Researcher: The target is a DUF2635 domain-containing protein from Phyllobacteriaceae: MTHKSKLYAPTRQGARIPMPDRGGRIMPASGAPVDITKHYYARLLADGDIAEVRPQTKPDHSARAKRGTANRK

The starting binder is a nanobody, numbered sequentially along its chain: QVQLQESGGGLVQAGGSLRLSCAASGSTFNINSMGWYRQAPGKQRELLASILSDGTTYYADSVKDRFTISRDNAKNTVYLQINSLKPEDTAVYYCNSLTLATPTVIDRYWGQGTQVTVSS

Predicted starting complex, target first:
Amino acid sequence: MTHKSKLYAPTRQGARIPMPDRGGRIMPASGAPVDITKHYYARLLADGDIAEVRPQTKPDHSARAKRGTANRK
Amino acid sequence: QVQLQESGGGLVQAGGSLRLSCAASGSTFNINSMGWYRQAPGKQRELLASILSDGTTYYADSVKDRFTISRDNAKNTVYLQINSLKPEDTAVYYCNSLTLATPTVIDRYWGQGTQVTVSS
Repeated sequence: MTHKSKLYAPTRQGARIPMPDRGGRIMPASGAPVDITKHYYARLLADGDIAEVRPQTKPDHSARAKRGTANRK
Repeated sequence: QVQLQESGGGLVQAGGSLRLSCAASGSTFNINSMGWYRQAPGKQRELLASILSDGTTYYADSVKDRFTISRDNAKNTVYLQINSLKPEDTAVYYCNSLTLATPTVIDRYWGQGTQVTVSS
């Protein structure tokens, strides 16, 4: 079973939030997969400094409909 | 749910200036912040500047002395004034919005981009 990693991003674009588990690299504004069970990240989430970036649904939902019709035999 | 339209790009000589615009439409009530990014061919998209709903701004160090972000709330439009342009500023400039769907969840929206080309 593949587990999708959730992305978390600063709620203030450009905020400098170090990631200690990534050598102190600054969390990108686009988001990074981080472990919110760690106290460091859990505190940031609870304080509203980071938030989960909702996965973006592709606009091309019609691809599933094509698959359904093609398999009729 | 949020649509973003950039404008104001073009060809400009080094040392010149442009003002980029990003008009937001759709469900704009809950926009938490808007920002400007750029991407040159073969490079990663980089954050340049952002502005929060309360007016707080951020600038990347590389552009802090040359770029200014501002907002017209009545028009739901954000501007990026880009001055003293250099050839290395050549890129597609993208507008972005963040909406807090819940206190702990962000939705992101992107514009189609506007090309800025700085000639020598």

Where does it sit?

Modeller: Its CDR3 pairs backbone to backbone with target Glu52 and Arg54, along the edge of a strand. Several other binder residues surround the target loop from Thr11 to Gly14. All structures and outcomes here are computed, not measured.

Researcher: The first trial changes isoleucine 106 to phenylalanine. This CDR3 residue makes that pairing and touches target Thr11, Ala51 and Val53. Is binding tightened or loosened?

Modeller: Loosened, the prediction says. No reliable pose emerges to explain why, and the starting design remains the reference.

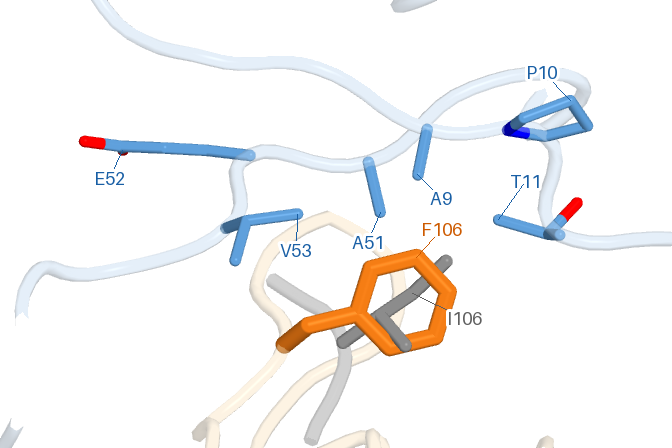
Isoleucine 106 to phenylalanine near target Thr11, Ala51 and Val53, with the old side chain gray, the new orange and target residues blue. Here and below, any dashes link polar atoms that lie close in one sampled model; the description keeps to bonds found in a majority of the models.

Researcher: Next door, Asp107 forms a salt bridge with target Arg54. Is binding lost with aspartate 107 to tyrosine?

Modeller: Yes, predicted binding declines, and the placement becomes uncertain. Tyrosine has no negative charge to offer the arginine, which may be why.

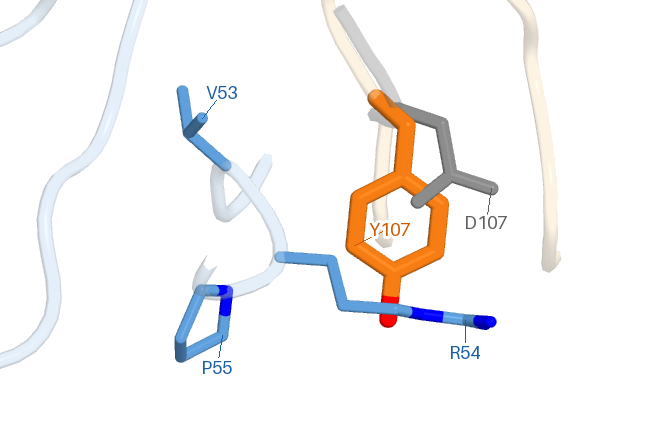
Aspartate 107 to tyrosine, overlaid on the earlier pose beside target Arg54.

Researcher: Suppose we combine leucine 52 to lysine, valine 105 to isoleucine and aspartate 107 to glutamine. Leu52, in CDR2, touches target Arg12; the others contact target Arg54. What happens?

Modeller: Binding is expected to weaken, with no dependable pose. Lysine near arginine and the missing salt bridge are both suspects.

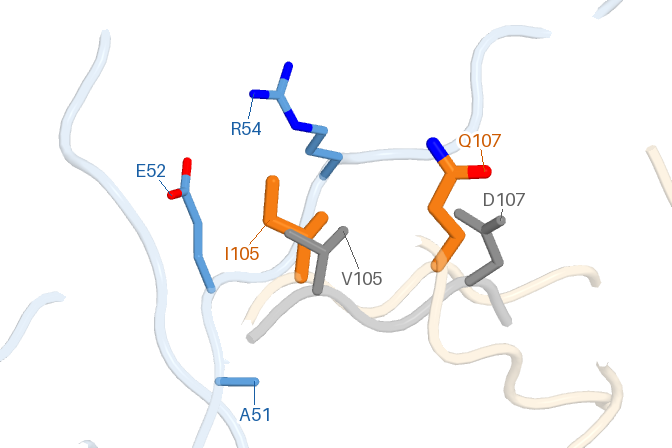
Valine 105 to isoleucine and aspartate 107 to glutamine near target Glu52 and Arg54.

Researcher: Tyr58, in CDR2, rests on target Gln13 and Gly14. Would tyrosine 58 to arginine hurt, together with isoleucine 106 to glycine and aspartate 107 to threonine at the strand?

Modeller: Yes, predicted binding falls, and the pose is unresolved. Glycine removes a packing side chain and threonine a charge, but no mutation can be singled out.

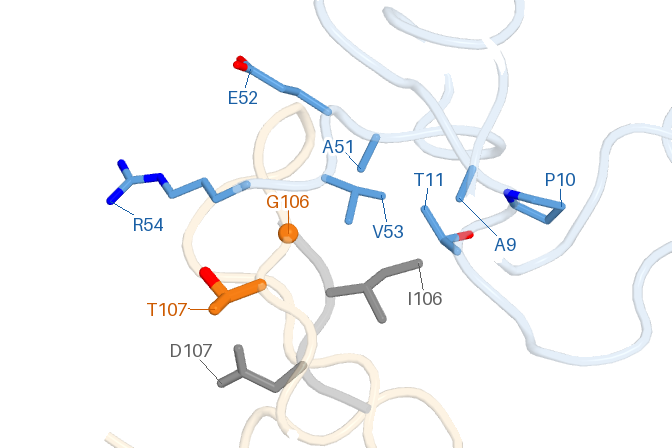
Isoleucine 106 to glycine and aspartate 107 to threonine by target Ala51, Val53 and Arg54.

Researcher: Now leucine 52 to phenylalanine, serine 53 to glycine and isoleucine 106 to phenylalanine. Leu52 touches target Arg12, Ser53 has no steady partner, and Ile106 lies against the strand. Tighter or looser?

Modeller: Much tighter in the prediction, and this becomes the reference. The pose shifts. Phe52 packs on target Pro10, Gln13, Gly14 and Ala29, while Phe106 adds target Ala9 and Pro10 to the isoleucine's contacts. Target Gln13 gives up hydrogen bonds to binder Ser33, Tyr37 and Ser50 for new ones to Asn32 and the Gly53 backbone. Phe106 alone was unfavorable, so its value apparently depends on the CDR2 changes.

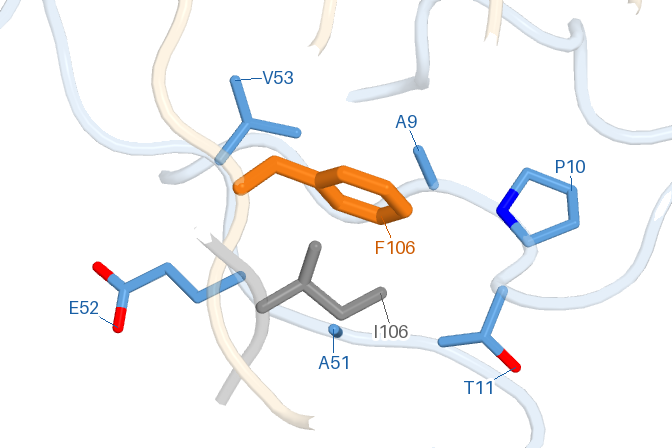
Isoleucine 106 to phenylalanine among target Ala9, Pro10, Thr11, Ala51 and Val53.

Researcher: With that ring between target Pro10 and Ala29, is binding lost with phenylalanine 52 to aspartate?

Modeller: Yes, predicted binding drops sharply. The nanobody docks differently, with Asp52 against target His39. A small charged group probably cannot replace the ring's packing.

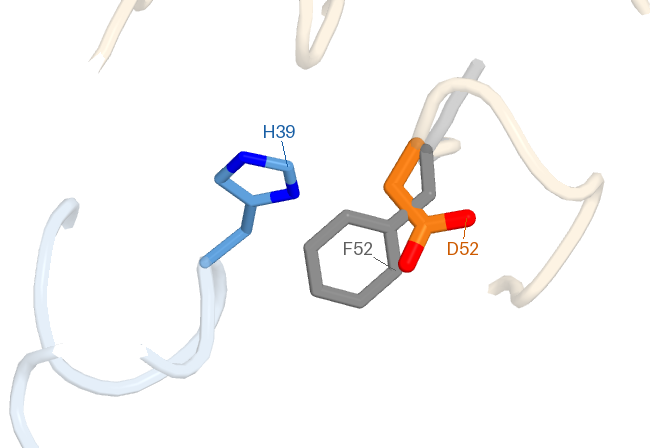
Phenylalanine 52 to aspartate by target His39, with the old binder overlaid on the new pose.

Researcher: Thr56, in CDR2, touches target Gly14. Suppose we change threonine 56 to isoleucine?

Modeller: Binding is expected to weaken. Isoleucine touches the same glycine, so the contacts leave this unexplained.

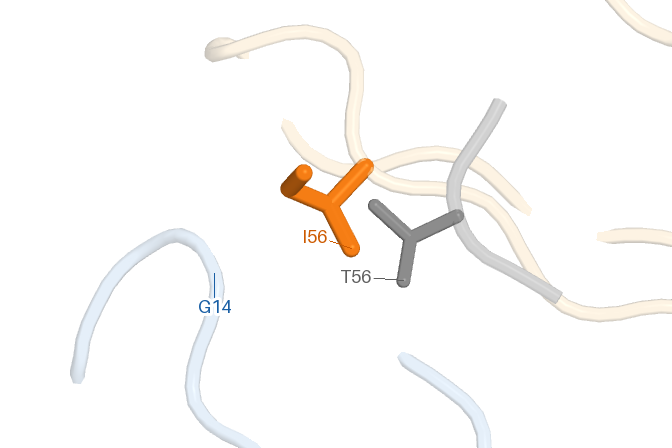
Threonine 56 to isoleucine beside target Gly14.

Researcher: Phe106 covers target Ala9 to Thr11, Ala51 and Val53. Is phenylalanine 106 to leucine likely to hurt?

Modeller: Yes, badly, by the prediction. The backbone pairing survives and binder Tyr37 gains a hydrogen bond to target Ser30, but leucine misses target Pro10 and Thr11. This pose seems to need the ring's reach.

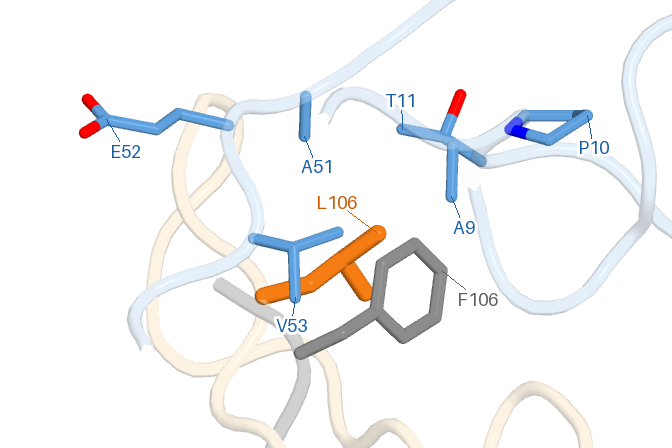
Phenylalanine 106 to leucine near target Ala9, Pro10, Thr11 and Val53.

Researcher: Tyr58 now rests on target Pro28. Does tyrosine 58 to phenylalanine tighten or loosen binding?

Modeller: It tightens predicted binding and is carried forward. Phe58 lies along target Ile26, Met27, Pro28 and Ala29. Without the hydroxyl, the ring may settle more easily against this nonpolar stretch.

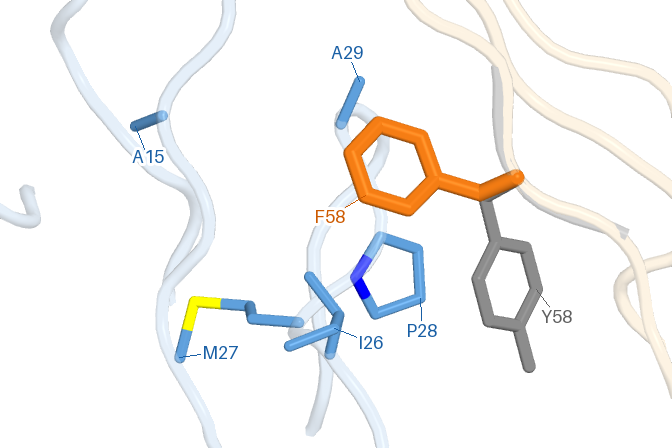
Tyrosine 58 to phenylalanine along target Ile26 to Ala29, with the old binder overlaid on the new pose.

Researcher: Ser33, in CDR1, sits against target Ala29 and hydrogen-bonds to its backbone. Is binding lost with serine 33 to tyrosine?

Modeller: Yes, the predicted decline is steep, with no credible pose. Tyrosine is probably too long to make that close bond.

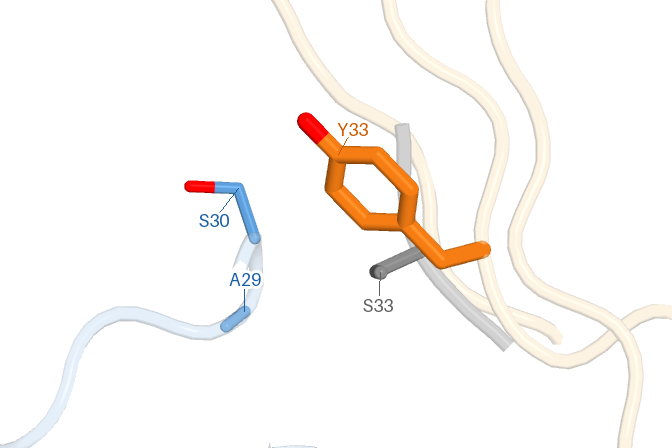
Serine 33 to tyrosine near target Ala29 and Ser30.

Researcher: Suppose we try serine 33 to alanine, serine 50 to glutamine and isoleucine 51 to glutamine. Both serines bond to target Ala29's backbone, Ser50 also to target Ser30's, and Ile51 only grazes that alanine.

Modeller: Binding is expected to weaken greatly, and no firm placement appears. Losing both small hydroxyls is a plausible cause, though the mutations cannot be separated.

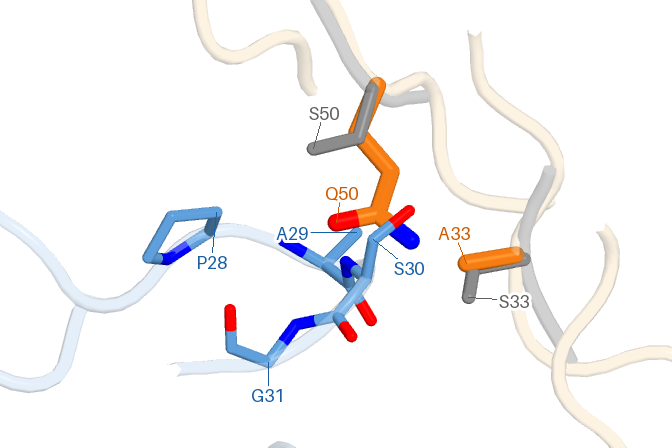
Serine 50 to glutamine and serine 33 to alanine, overlaid on the earlier pose by target Ala29 and Ser30.

Researcher: Val105, in CDR3, leans on target Arg54. Would valine 105 to leucine hurt?

Modeller: No, it is predicted to help, and it joins the reference. Leucine keeps that contact and adds target Glu52, perhaps by reaching farther along the nonpolar stems of these charged side chains.

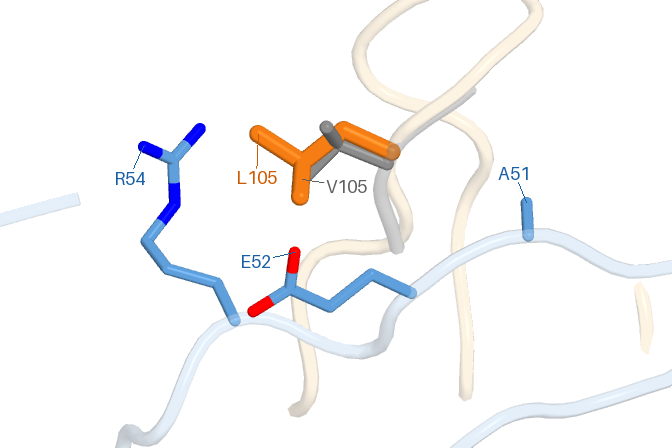
Valine 105 to leucine beside target Glu52 and Arg54.

Researcher: Phe52 spans target Pro10, Gln13, Gly14 and Ala29. With phenylalanine 52 to isoleucine, is binding tighter or looser?

Modeller: Far looser, as modelled, with an uncertain pose. Being nonpolar seems insufficient; the broad, flat shape may matter.

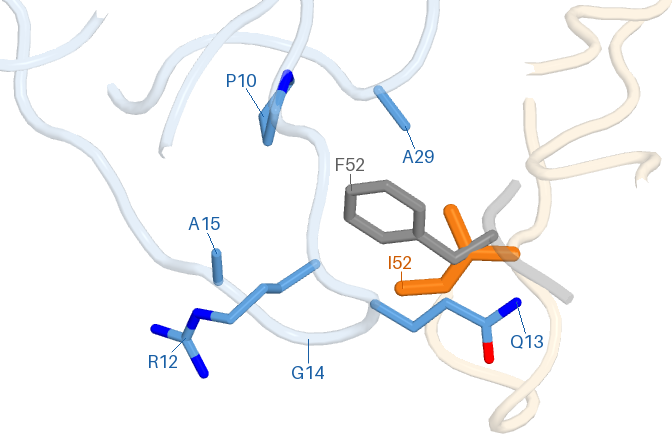
Phenylalanine 52 to isoleucine near target Pro10, Gln13, Gly14 and Ala29.

Researcher: Thr56 still touches target Gly14. Is binding lost with threonine 56 to asparagine?

Modeller: Yes, predicted binding falls heavily. That contact stays, but binder Ser50 loses its bond to target Ser30's backbone. Threonine may help position CDR2 in a way neither replacement matches.

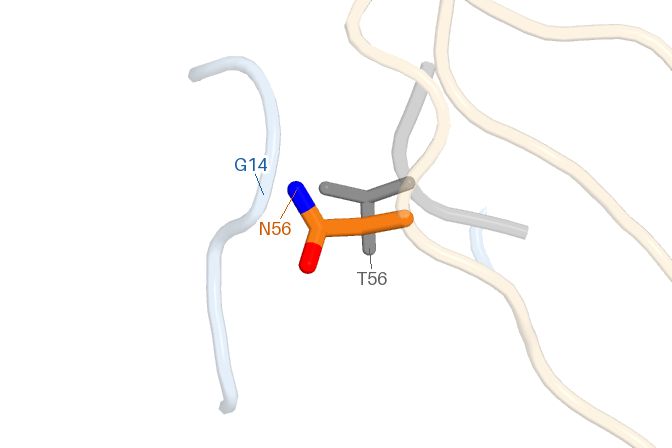
Threonine 56 to asparagine beside target Gly14.

Researcher: Asn32, in CDR1, hydrogen-bonds to target Gln13 and the backbone of target Pro10. Suppose we change asparagine 32 to leucine?

Modeller: Binding is expected to weaken greatly, with no trustworthy pose. Leucine is similar in size, so losing the amide's hydrogen bonds is the likely cause.

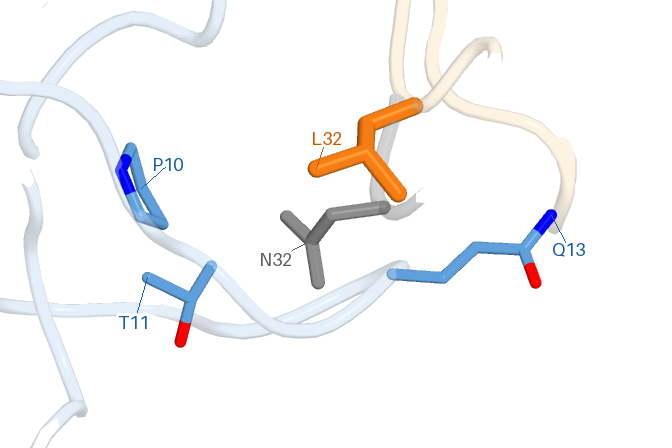
Asparagine 32 to leucine near target Pro10, Thr11 and Gln13.

Researcher: Ser50, in CDR2, bonds to the target backbone at Ala29 and Ser30. Is serine 50 to aspartate likely to hurt?

Modeller: Yes, severely, in the prediction. The pose shifts, Asp50 finds no lasting partner, and binder Phe58 leaves target Met27 and Ala29. This snug spot probably suits neither extra bulk nor charge.

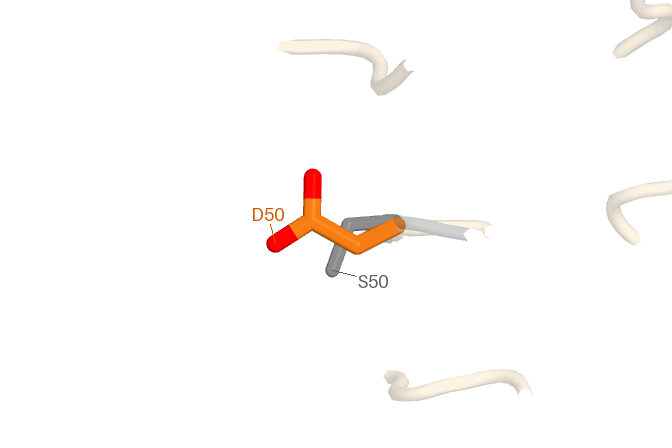
Serine 50 to aspartate, with the old binder overlaid on the new pose and no target residue close enough to draw.

Researcher: Take phenylalanine 52 to methionine, phenylalanine 58 to tyrosine and phenylalanine 106 to leucine. All three rings pack on the target, around Gly14, Pro28 and Val53 respectively. Tighter or looser?

Modeller: Much looser by prediction, without a settled pose. Tyr58 and Leu106 each fared worse than phenylalanine earlier, so methionine's share is unknown.

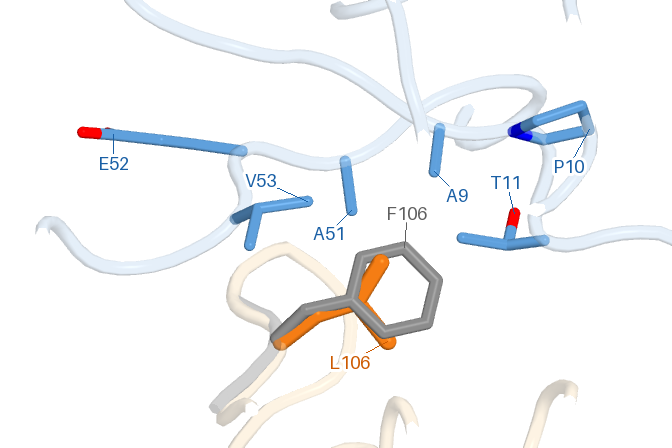
Phenylalanine 106 to leucine by target Pro10, Ala51 and Val53.

Researcher: Is binding lost with asparagine 32 to leucine, serine 50 to arginine and threonine 104 to leucine? The first two bond to the target loops; Thr104, in CDR3, brushes target Ala51 and Glu52.

Modeller: Yes, predicted binding declines sharply, and no convincing pose remains. Leu32 was costly alone and arginine may crowd the loop, so we learn little about Leu104.

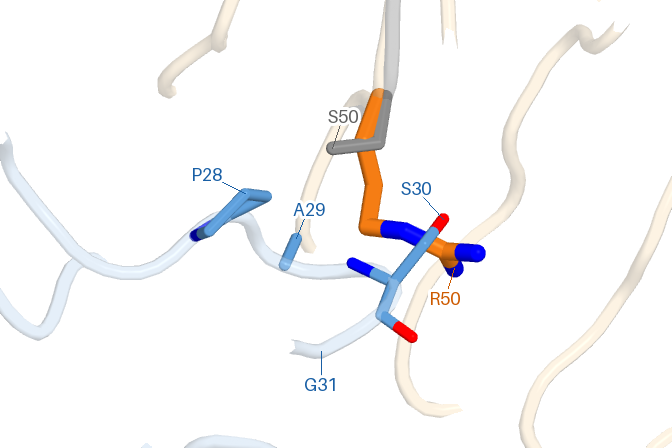
Serine 50 to arginine, overlaid on the earlier pose near target Ala29 and Ser30.

Researcher: Suppose we combine phenylalanine 52 to lysine, leucine 100 to isoleucine and phenylalanine 106 to tyrosine. The rings flank target Pro10, and Leu100, in CDR3, just reaches target Thr11.

Modeller: Binding is expected to weaken greatly. The nanobody moves elsewhere: Lys52 forms a salt bridge with target Asp49, Ile100 meets target Leu44, and Tyr106 meets target Pro20. These contacts apparently cannot replace the packing left behind.

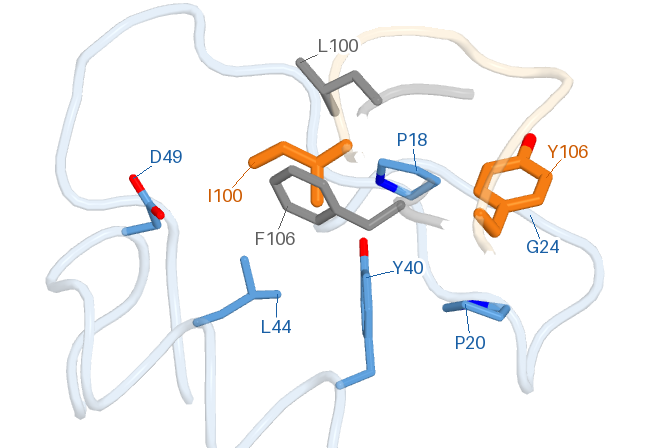
Phenylalanine 106 to tyrosine and leucine 100 to isoleucine near target Pro20 and Leu44, with the old binder overlaid on the new pose.

Researcher: Which design is best overall?

Modeller: The one carrying Phe52, Gly53, Phe58, Leu105 and Phe106, predicted to bind far better than the start: QVQLQESGGGLVQAGGSLRLSCAASGSTFNINSMGWYRQAPGKQRELLASIFGDGTTFYADSVKDRFTISRDNAKNTVYLQINSLKPEDTAVYYCNSLTLATPTLFDRYWGQGTQVTVSS

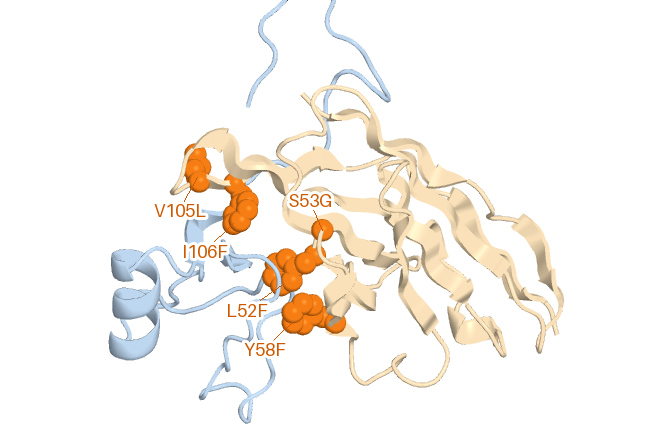
The final complex, target pale blue and binder pale orange, with side chains that differ from the start as orange spheres.

Researcher: So what does this target want from a binder?

Modeller: The predictions favor phenylalanines at binder positions 52 and 106, both against target Pro10, in a design that also has Gly53, though glycine's own contribution was never isolated. Another phenylalanine at 58 suits target Ile26 to Ala29. CDR3 should keep its backbone pairing with the strand, with Leu105 across target Glu52 and Arg54, and Asp107 opposite that arginine.

They also favor compact polar side chains against the loops: Asn32 for target Pro10 and Gln13, Ser33 and Ser50 for the target backbone around Ala29, and Thr56 beside target Gly14. Avoid bulk at the two serines, charge at 50 or 52, and aliphatic substitutes for the rings at 52 and 106.